# Editing a minibinder against a Pirellulaceae carboxypeptidase regulatory-like domain-containing protein

Target sequence: MLIAAFLSPCLIGCQQQQGPDLATVTGAVMLDGEPLDGATVQFQPKTGRPSYGSTDQAGKYSMKYTLERSGVSLGETVVTIRTRIEDEHGKVMRKEMLPKKYHDQTVLTAVVEDKANVIDFDLQSK

Starting binder: MSKEEKILEKIKKVLENHVGKKVKYLKKEIKELVKNPNEESKNKLRKKIEKYAELGLKELKKRGLPAKPEYKNYMQDVFEEKVKEEIKKLQ

Modelled complex:
């Protein structure tokens, strides 16, 4: 059904598919040489849905595609990293600490290869 | 089941129920897409699904459950399945 494939990159006749081919992506995020705790990392491929990860207290992250699948689509991706957290009413629980060049106007990119990827980001507050 | 598996299963149930309730508010956009399958109708449906996926994350937060952004992709998968079912009813 062409209309059904319209909402997803799945081709006509793709039954029981679980989405794109994914590769694992892990790594660390540093800010001014220190681990960046609690940041959200997004890998956005040119087409299709993004993958997400969050950093722990050691600044380490692992990318998830859905709650059931890990990894990132193969190929070139645009990366954004944010620290802003809001509650369900829109109240800011933690402010954005990173410059726009890492999120709203990101200059970060990565290439995801068909293997285990370890990709680190060394960010600067200025 | 482990504690983590039980929490994940509860998250899935909350999200699936949320999608099931919201899909009925997509009927107008689905009818428009079937009648005029173009980029405008596709984008209207996508934007509304994204809005409802964001509300699903808020629903998890209200219940004190983890609300991770990749759960939006899961909800979009469930929405897509339900939209396919609704399209079949119109054809």

All structures and binding effects here are computed, and none has been tested by experiment.

## Step 1: E70P

Glu70, in binder helix 3, rests against the target's Lys64 and Thr66. What happens with proline in its place?

Result: Computed binding goes down, so the starting design remains the baseline. Pro70 keeps both contacts and adds target Tyr52, and binder Tyr74 reaches Glu68, but binder Lys58 and Lys61 lose contacts with Glu88 and the Glu86 backbone, respectively. Proline's rigid ring may disturb how the helices sit.

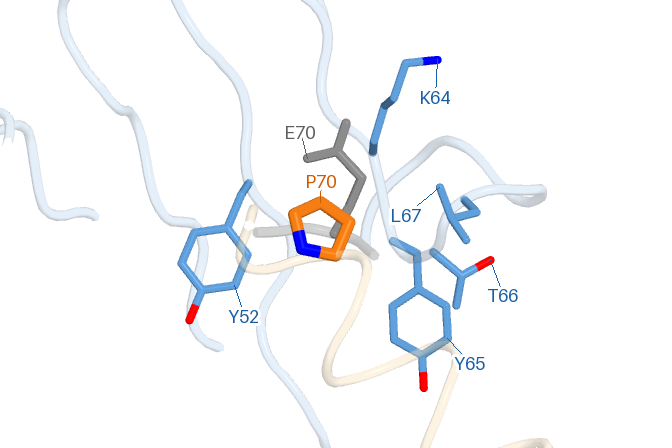
E70P near target Tyr52 and Lys64 through Leu67, with the old side chain gray, the new one orange and target residues blue. In every panel, a dashed line is a polar contact in that particular model; the description keeps to bonds found in a majority of the models.

## Step 2: K24L

Lys24, in binder helix 1, has no lasting contact with the target. Does a hydrophobic leucine make a difference?

Result: The variant ties with the baseline in silico and is set aside. Leu24 also stays clear of the target, which probably explains the tie.

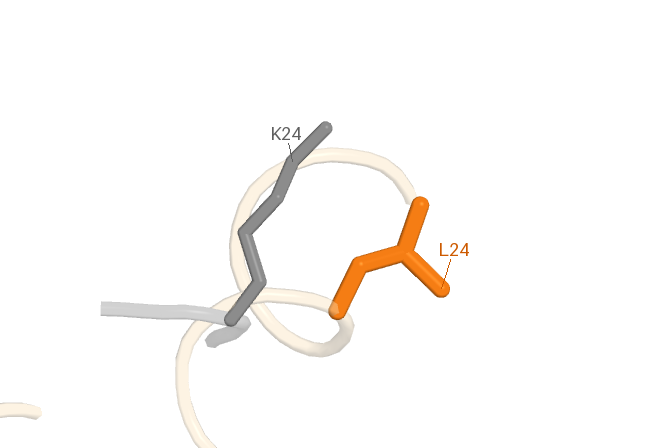
K24L, with no target residue near enough to draw.

## Step 3: Y71F

The binder's Tyr71 lies against target Leu67. What does removing its hydroxyl do?

Result: Computed binding holds steady, and Tyr71 stays. Phe71 touches the same leucine, suggesting that the ring supplies the contact and the hydroxyl adds little.

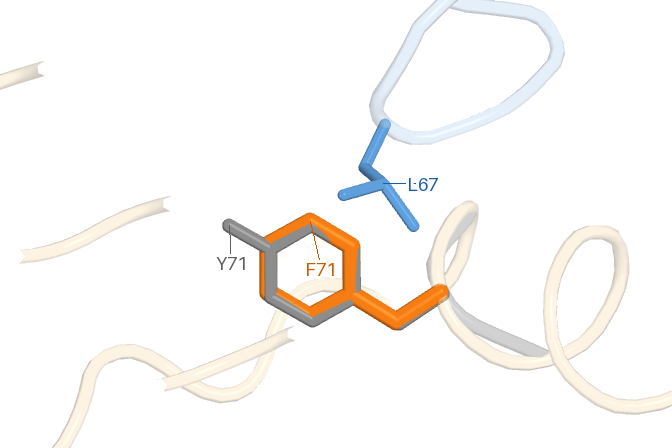
Y71F beside target Leu67.

## Step 4: K12N

Lys12, in binder helix 1, contacts target Leu67 and Glu68 and forms a salt bridge with the latter. How does a short, neutral asparagine fare?

Result: It underperforms severely in silico and is dropped. No reliable bound arrangement emerges, so there are no new contacts to inspect. Asparagine lacks lysine's reach and charge and is less favorable in helices; any of these could matter.

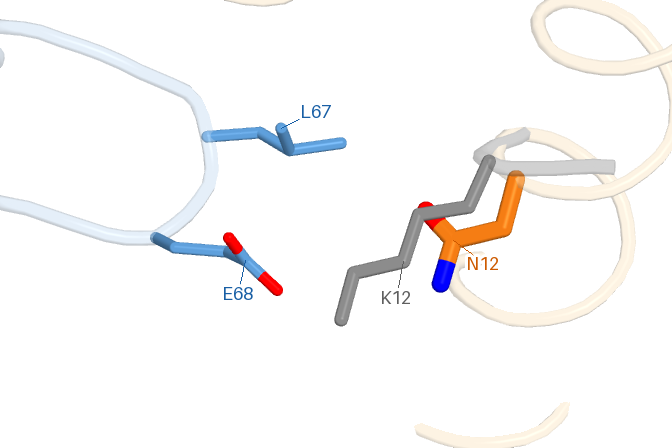
K12N overlaid on the earlier design's pose, near target Leu67 and Glu68.

## Step 5: Q76E

Gln76, in binder helix 3, leans on target Arg49 and hydrogen-bonds to it. What follows from a negative charge on the same shape?

Result: Computed binding goes up, and Q76E enters the baseline. Glu76 forms a salt bridge with Arg49, while binder Glu80 gives up its own and Tyr74 gains contact with target Glu68. Position 76 may be better placed than position 80 to pair with the arginine.

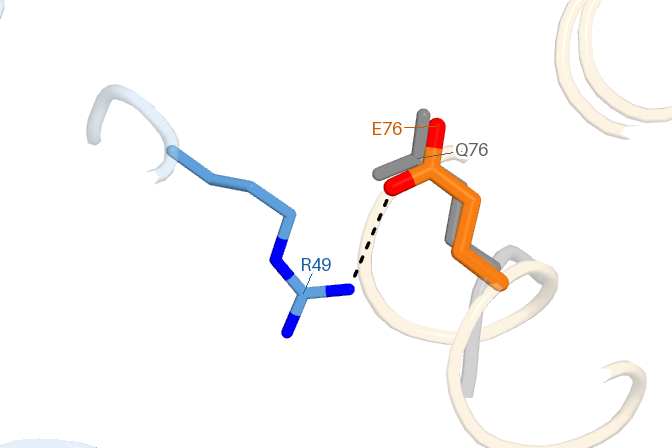
Q76E beside target Arg49.

## Step 6: Y74D

Binder Tyr74 now sits against the target's Leu67 and Glu68. What if its large ring gives way to a small acid?

Result: The edit outperforms the baseline in silico, which becomes Q76E/Y74D. The binder repositions, with Asp74 touching Thr66 and Leu67 and hydrogen-bonding to the Leu67 backbone, while binder Lys12 loses its packing against Glu68. A carboxylate suits an exposed backbone NH, and this bond plausibly anchors helix 3 to the target loop.

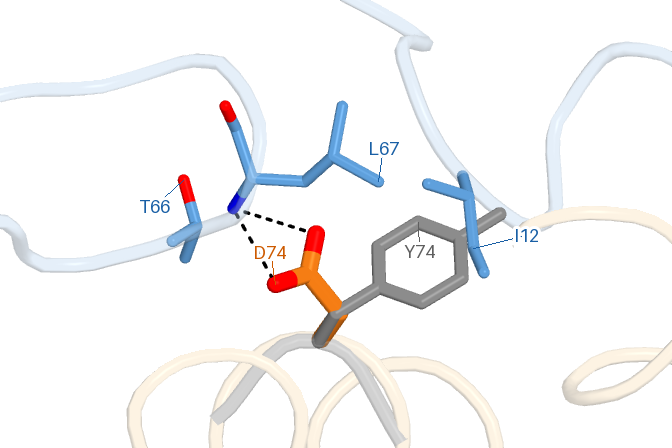
Y74D near target Ile12, Thr66 and Leu67, with the old binder overlaid on the new pose.

## Step 7: K84M

Farther along binder helix 3, Lys84 makes no consistent target contact. What does methionine do here?

Result: Computed binding is essentially unchanged, so Lys84 remains. The pose moves and Met84 meets target Leu11, but this hydrophobic contact brings no evident benefit.

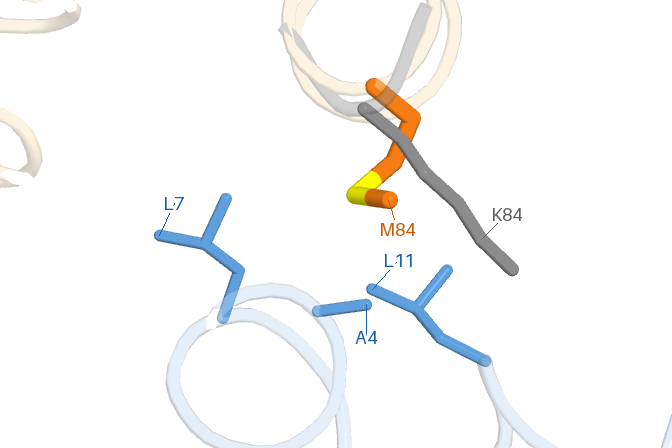
K84M near target Ala4, Leu7 and Leu11, with the old binder overlaid on the new pose.

## Step 8: D77H

Binder Asp77 forms a salt bridge with target Arg49. How does the design respond to histidine?

Result: It performs about as well in silico, and the baseline stands. In an altered pose, His77 only grazes target Cys10, Gln15, Gln18 and Arg49, and binder Asn73 loses its backbone hydrogen bond to Arg49. Glu76 may satisfy the arginine well enough to cushion these losses.

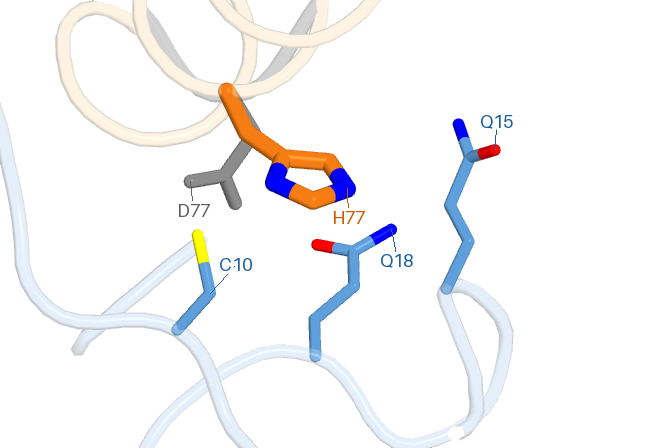
D77H near target Cys10, Gln15 and Gln18, with the old binder overlaid on the new pose.

## Step 9: E85G

Glu85, late in binder helix 3, does not regularly touch the target. What is the effect of flexible glycine?

Result: Computed binding stays level, and the edit is not kept. Gly85 likewise has no steady partner, and any cost to the helix goes unseen in this comparison.

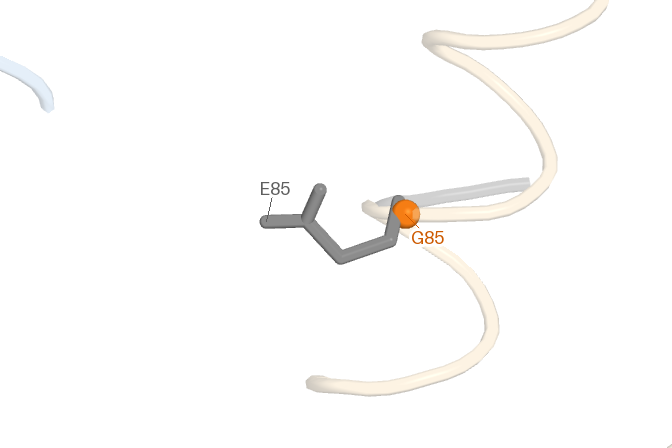
E85G, with the old binder overlaid on the new pose and no target residue within drawing range.

## Step 10: E76D

Binder Glu76 pairs with target Arg49. Does shortening the acid by one carbon matter?

Result: The two are comparable in silico, so Glu76 stays. Asp76 retains the salt bridge as the binder moves, and binder Ile11 and Ile87 pick up target Leu67 and Ile3, respectively. The long, flexible arginine can probably accommodate either acid.

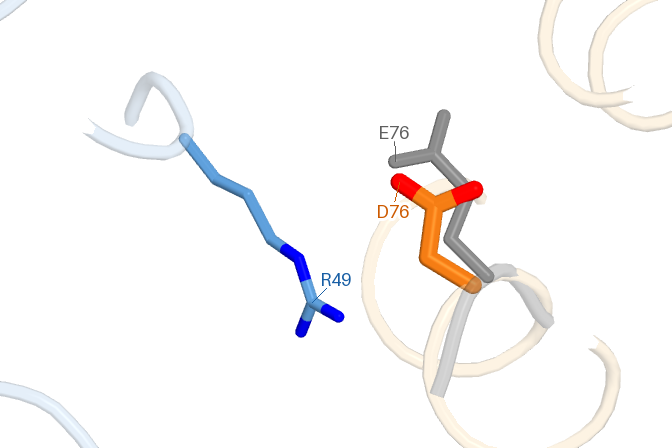
E76D beside target Arg49, with the old binder overlaid on the new pose.

## Step 11: L8A

Leu8, in binder helix 1, nestles against target Leu67. What happens when it shrinks to alanine?

Result: No clear change appears in computed binding, and Leu8 is retained. The pose adjusts, leaving Ala8 just brushing Leu67. Other binder residues also cover that leucine, which may make this contact dispensable.

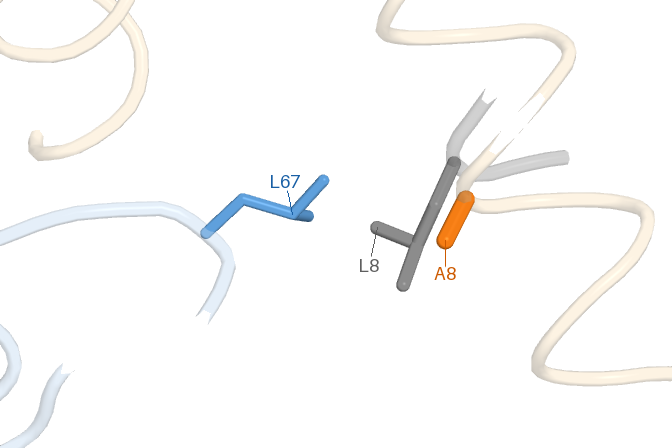
L8A beside target Leu67.

## Step 12: D74I

Binder Asp74 touches target Thr66 and Leu67 and hydrogen-bonds to the Leu67 backbone. How does hydrophobic isoleucine compare?

Result: Computed binding goes down sharply, with no dependable placement of the binder, and Asp74 stays. Isoleucine's side chain cannot make the hydrogen bond. Yet tyrosine was workable without that bond, so isoleucine's branching near the backbone may also fit poorly.

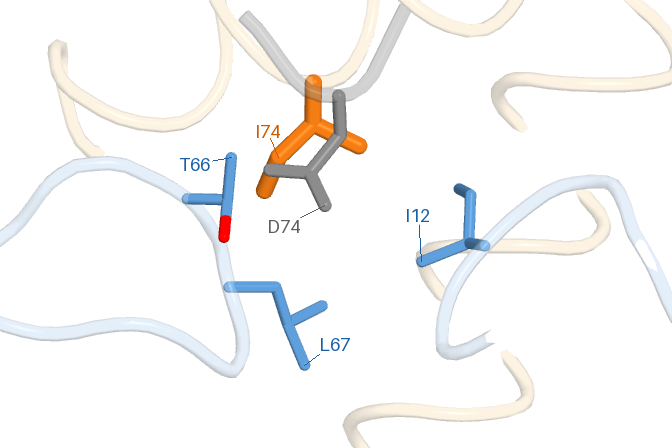
D74I overlaid on the earlier design's pose, near target Ile12, Thr66 and Leu67.

## Step 13: E76W

Binder Glu76 still holds its salt bridge to target Arg49. What does a large, uncharged tryptophan do instead?

Result: It matches the baseline in silico and is not adopted. The binder shifts, Trp76 lies against Arg49, and binder Asn73 gains packing with target Tyr65. Aromatic rings can interact favorably with arginine, which may make up for the lost charge pair.

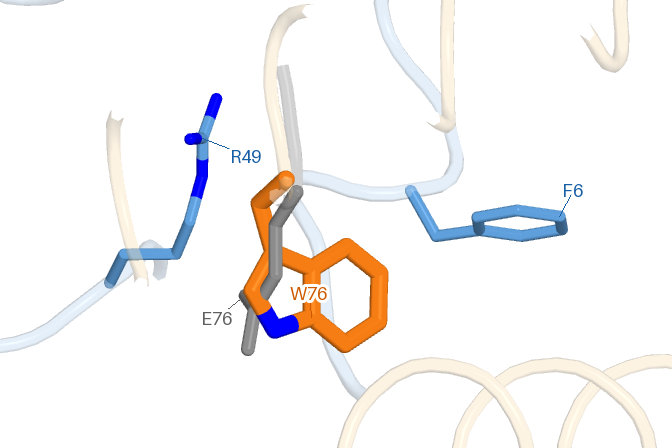
E76W near target Phe6 and Arg49, with the old binder overlaid on the new pose.

## Step 14: L8Y

Binder Leu8 contacts target Leu67. What comes of enlarging it to tyrosine?

Result: This variant underperforms in silico and is discarded. Tyr8 still touches Leu67, but the pose changes: binder Asn73 gains packing with target Tyr65, while binder Lys12 loses Leu67. Since alanine was tolerated, the likely problem is a bulky ring crowding out its neighbor.

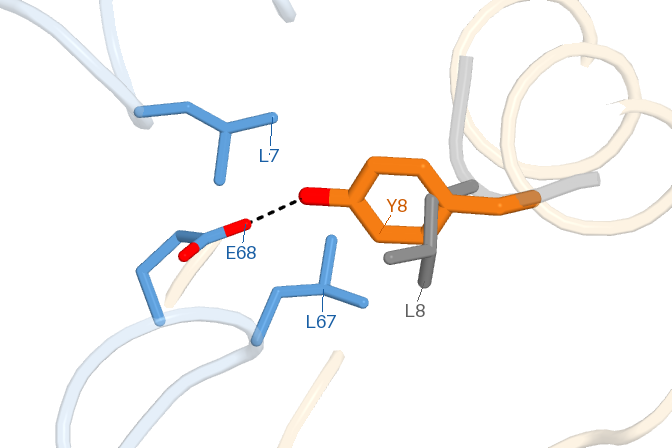
L8Y near target Leu7, Leu67 and Glu68.

## Step 15: E70F

Binder Glu70 lies against target Lys64 and Thr66. How does phenylalanine do at this position?

Result: Computed binding goes up, making Q76E/Y74D/E70F the baseline. Phe70 keeps those contacts and extends to target Tyr52, Tyr65 and Leu67. Proline also reached Tyr52, so that contact alone seems insufficient; phenylalanine probably helps by covering the loop broadly without constraining the binder's backbone.

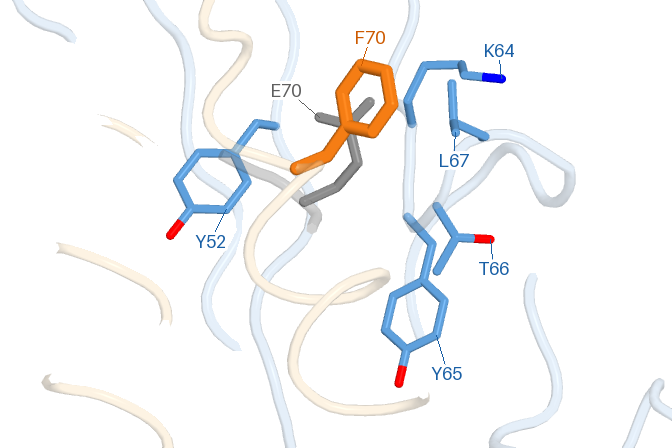
E70F beside target Tyr52 and Lys64 through Leu67.

## Step 16: L8K

Binder Leu8 remains against target Leu67. What about a long, positively charged lysine?

Result: In silico the variant is on a par with the baseline, which keeps Leu8. In a shifted pose, Lys8 touches Leu67 and forms a salt bridge with target Glu68. Its slender chain may avoid tyrosine's crowding, but the new charge pair yields no clear gain.

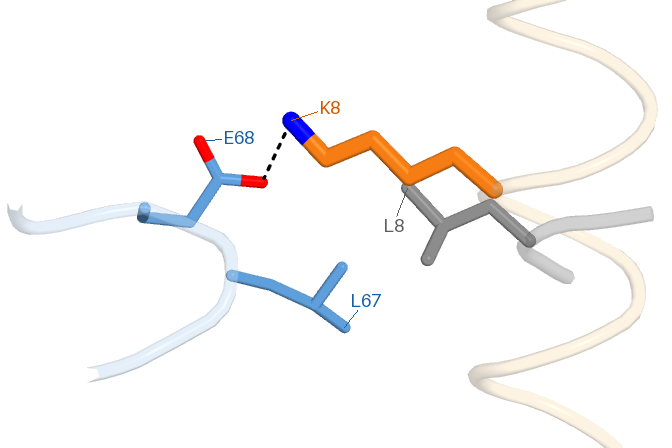
L8K beside target Leu67 and Glu68.

## The final design

The best design is Q76E/Y74D/E70F, which far outperforms the starting binder in silico and has a confidently predicted interface.

Final binder: MSKEEKILEKIKKVLENHVGKKVKYLKKEIKELVKNPNEESKNKLRKKIEKYAELGLKELKKRGLPAKPFYKNDMEDVFEEKVKEEIKKLQ

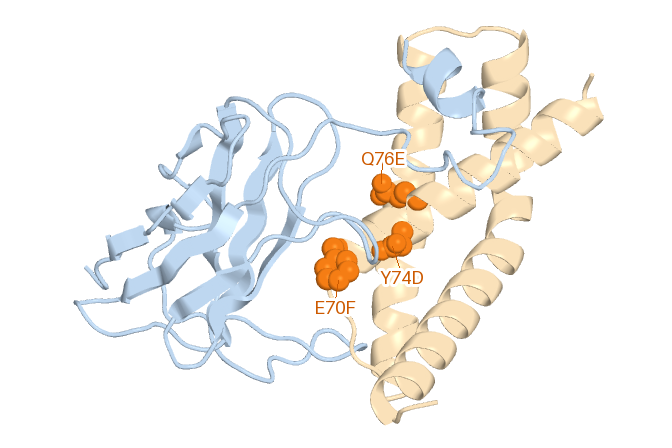
The final complex, with the target pale blue, the binder pale orange and side chains that differ from the start as orange spheres.

## What this target wants from a binder

The predictions favor a binder whose helix 3 fits closely along the target's Lys64 to Leu67 loop. They prefer a broad aromatic side chain at binder position 70 and, at 74, an aspartate that can bond to the Leu67 backbone. An aromatic ring at 71 and the lysine at 12 also cover Leu67, while position 8 accepts alanine, leucine or lysine.

Beside target Arg49, glutamate at binder position 76 is favored over glutamine, with aspartate and tryptophan performing like glutamate. Asp77 adds a salt bridge that appears replaceable.

Other modeled contacts were never edited directly, so their importance is unknown. Binder Asn73 bonds to Arg49 and the Pro50 and Tyr65 backbones, Pro69 and Lys72 meet Tyr52, and Lys61 and Lys62 meet the Glu86 to Glu88 loop. Binder Leu33, Leu45, Ile49 and Glu80 lie against the target's N-terminal helix.

The edits tried at binder positions 24, 84 and 85 offer no predicted benefit. The predictions argue against proline at 70 and tyrosine at 8, and most strongly against asparagine at 12 and isoleucine at 74.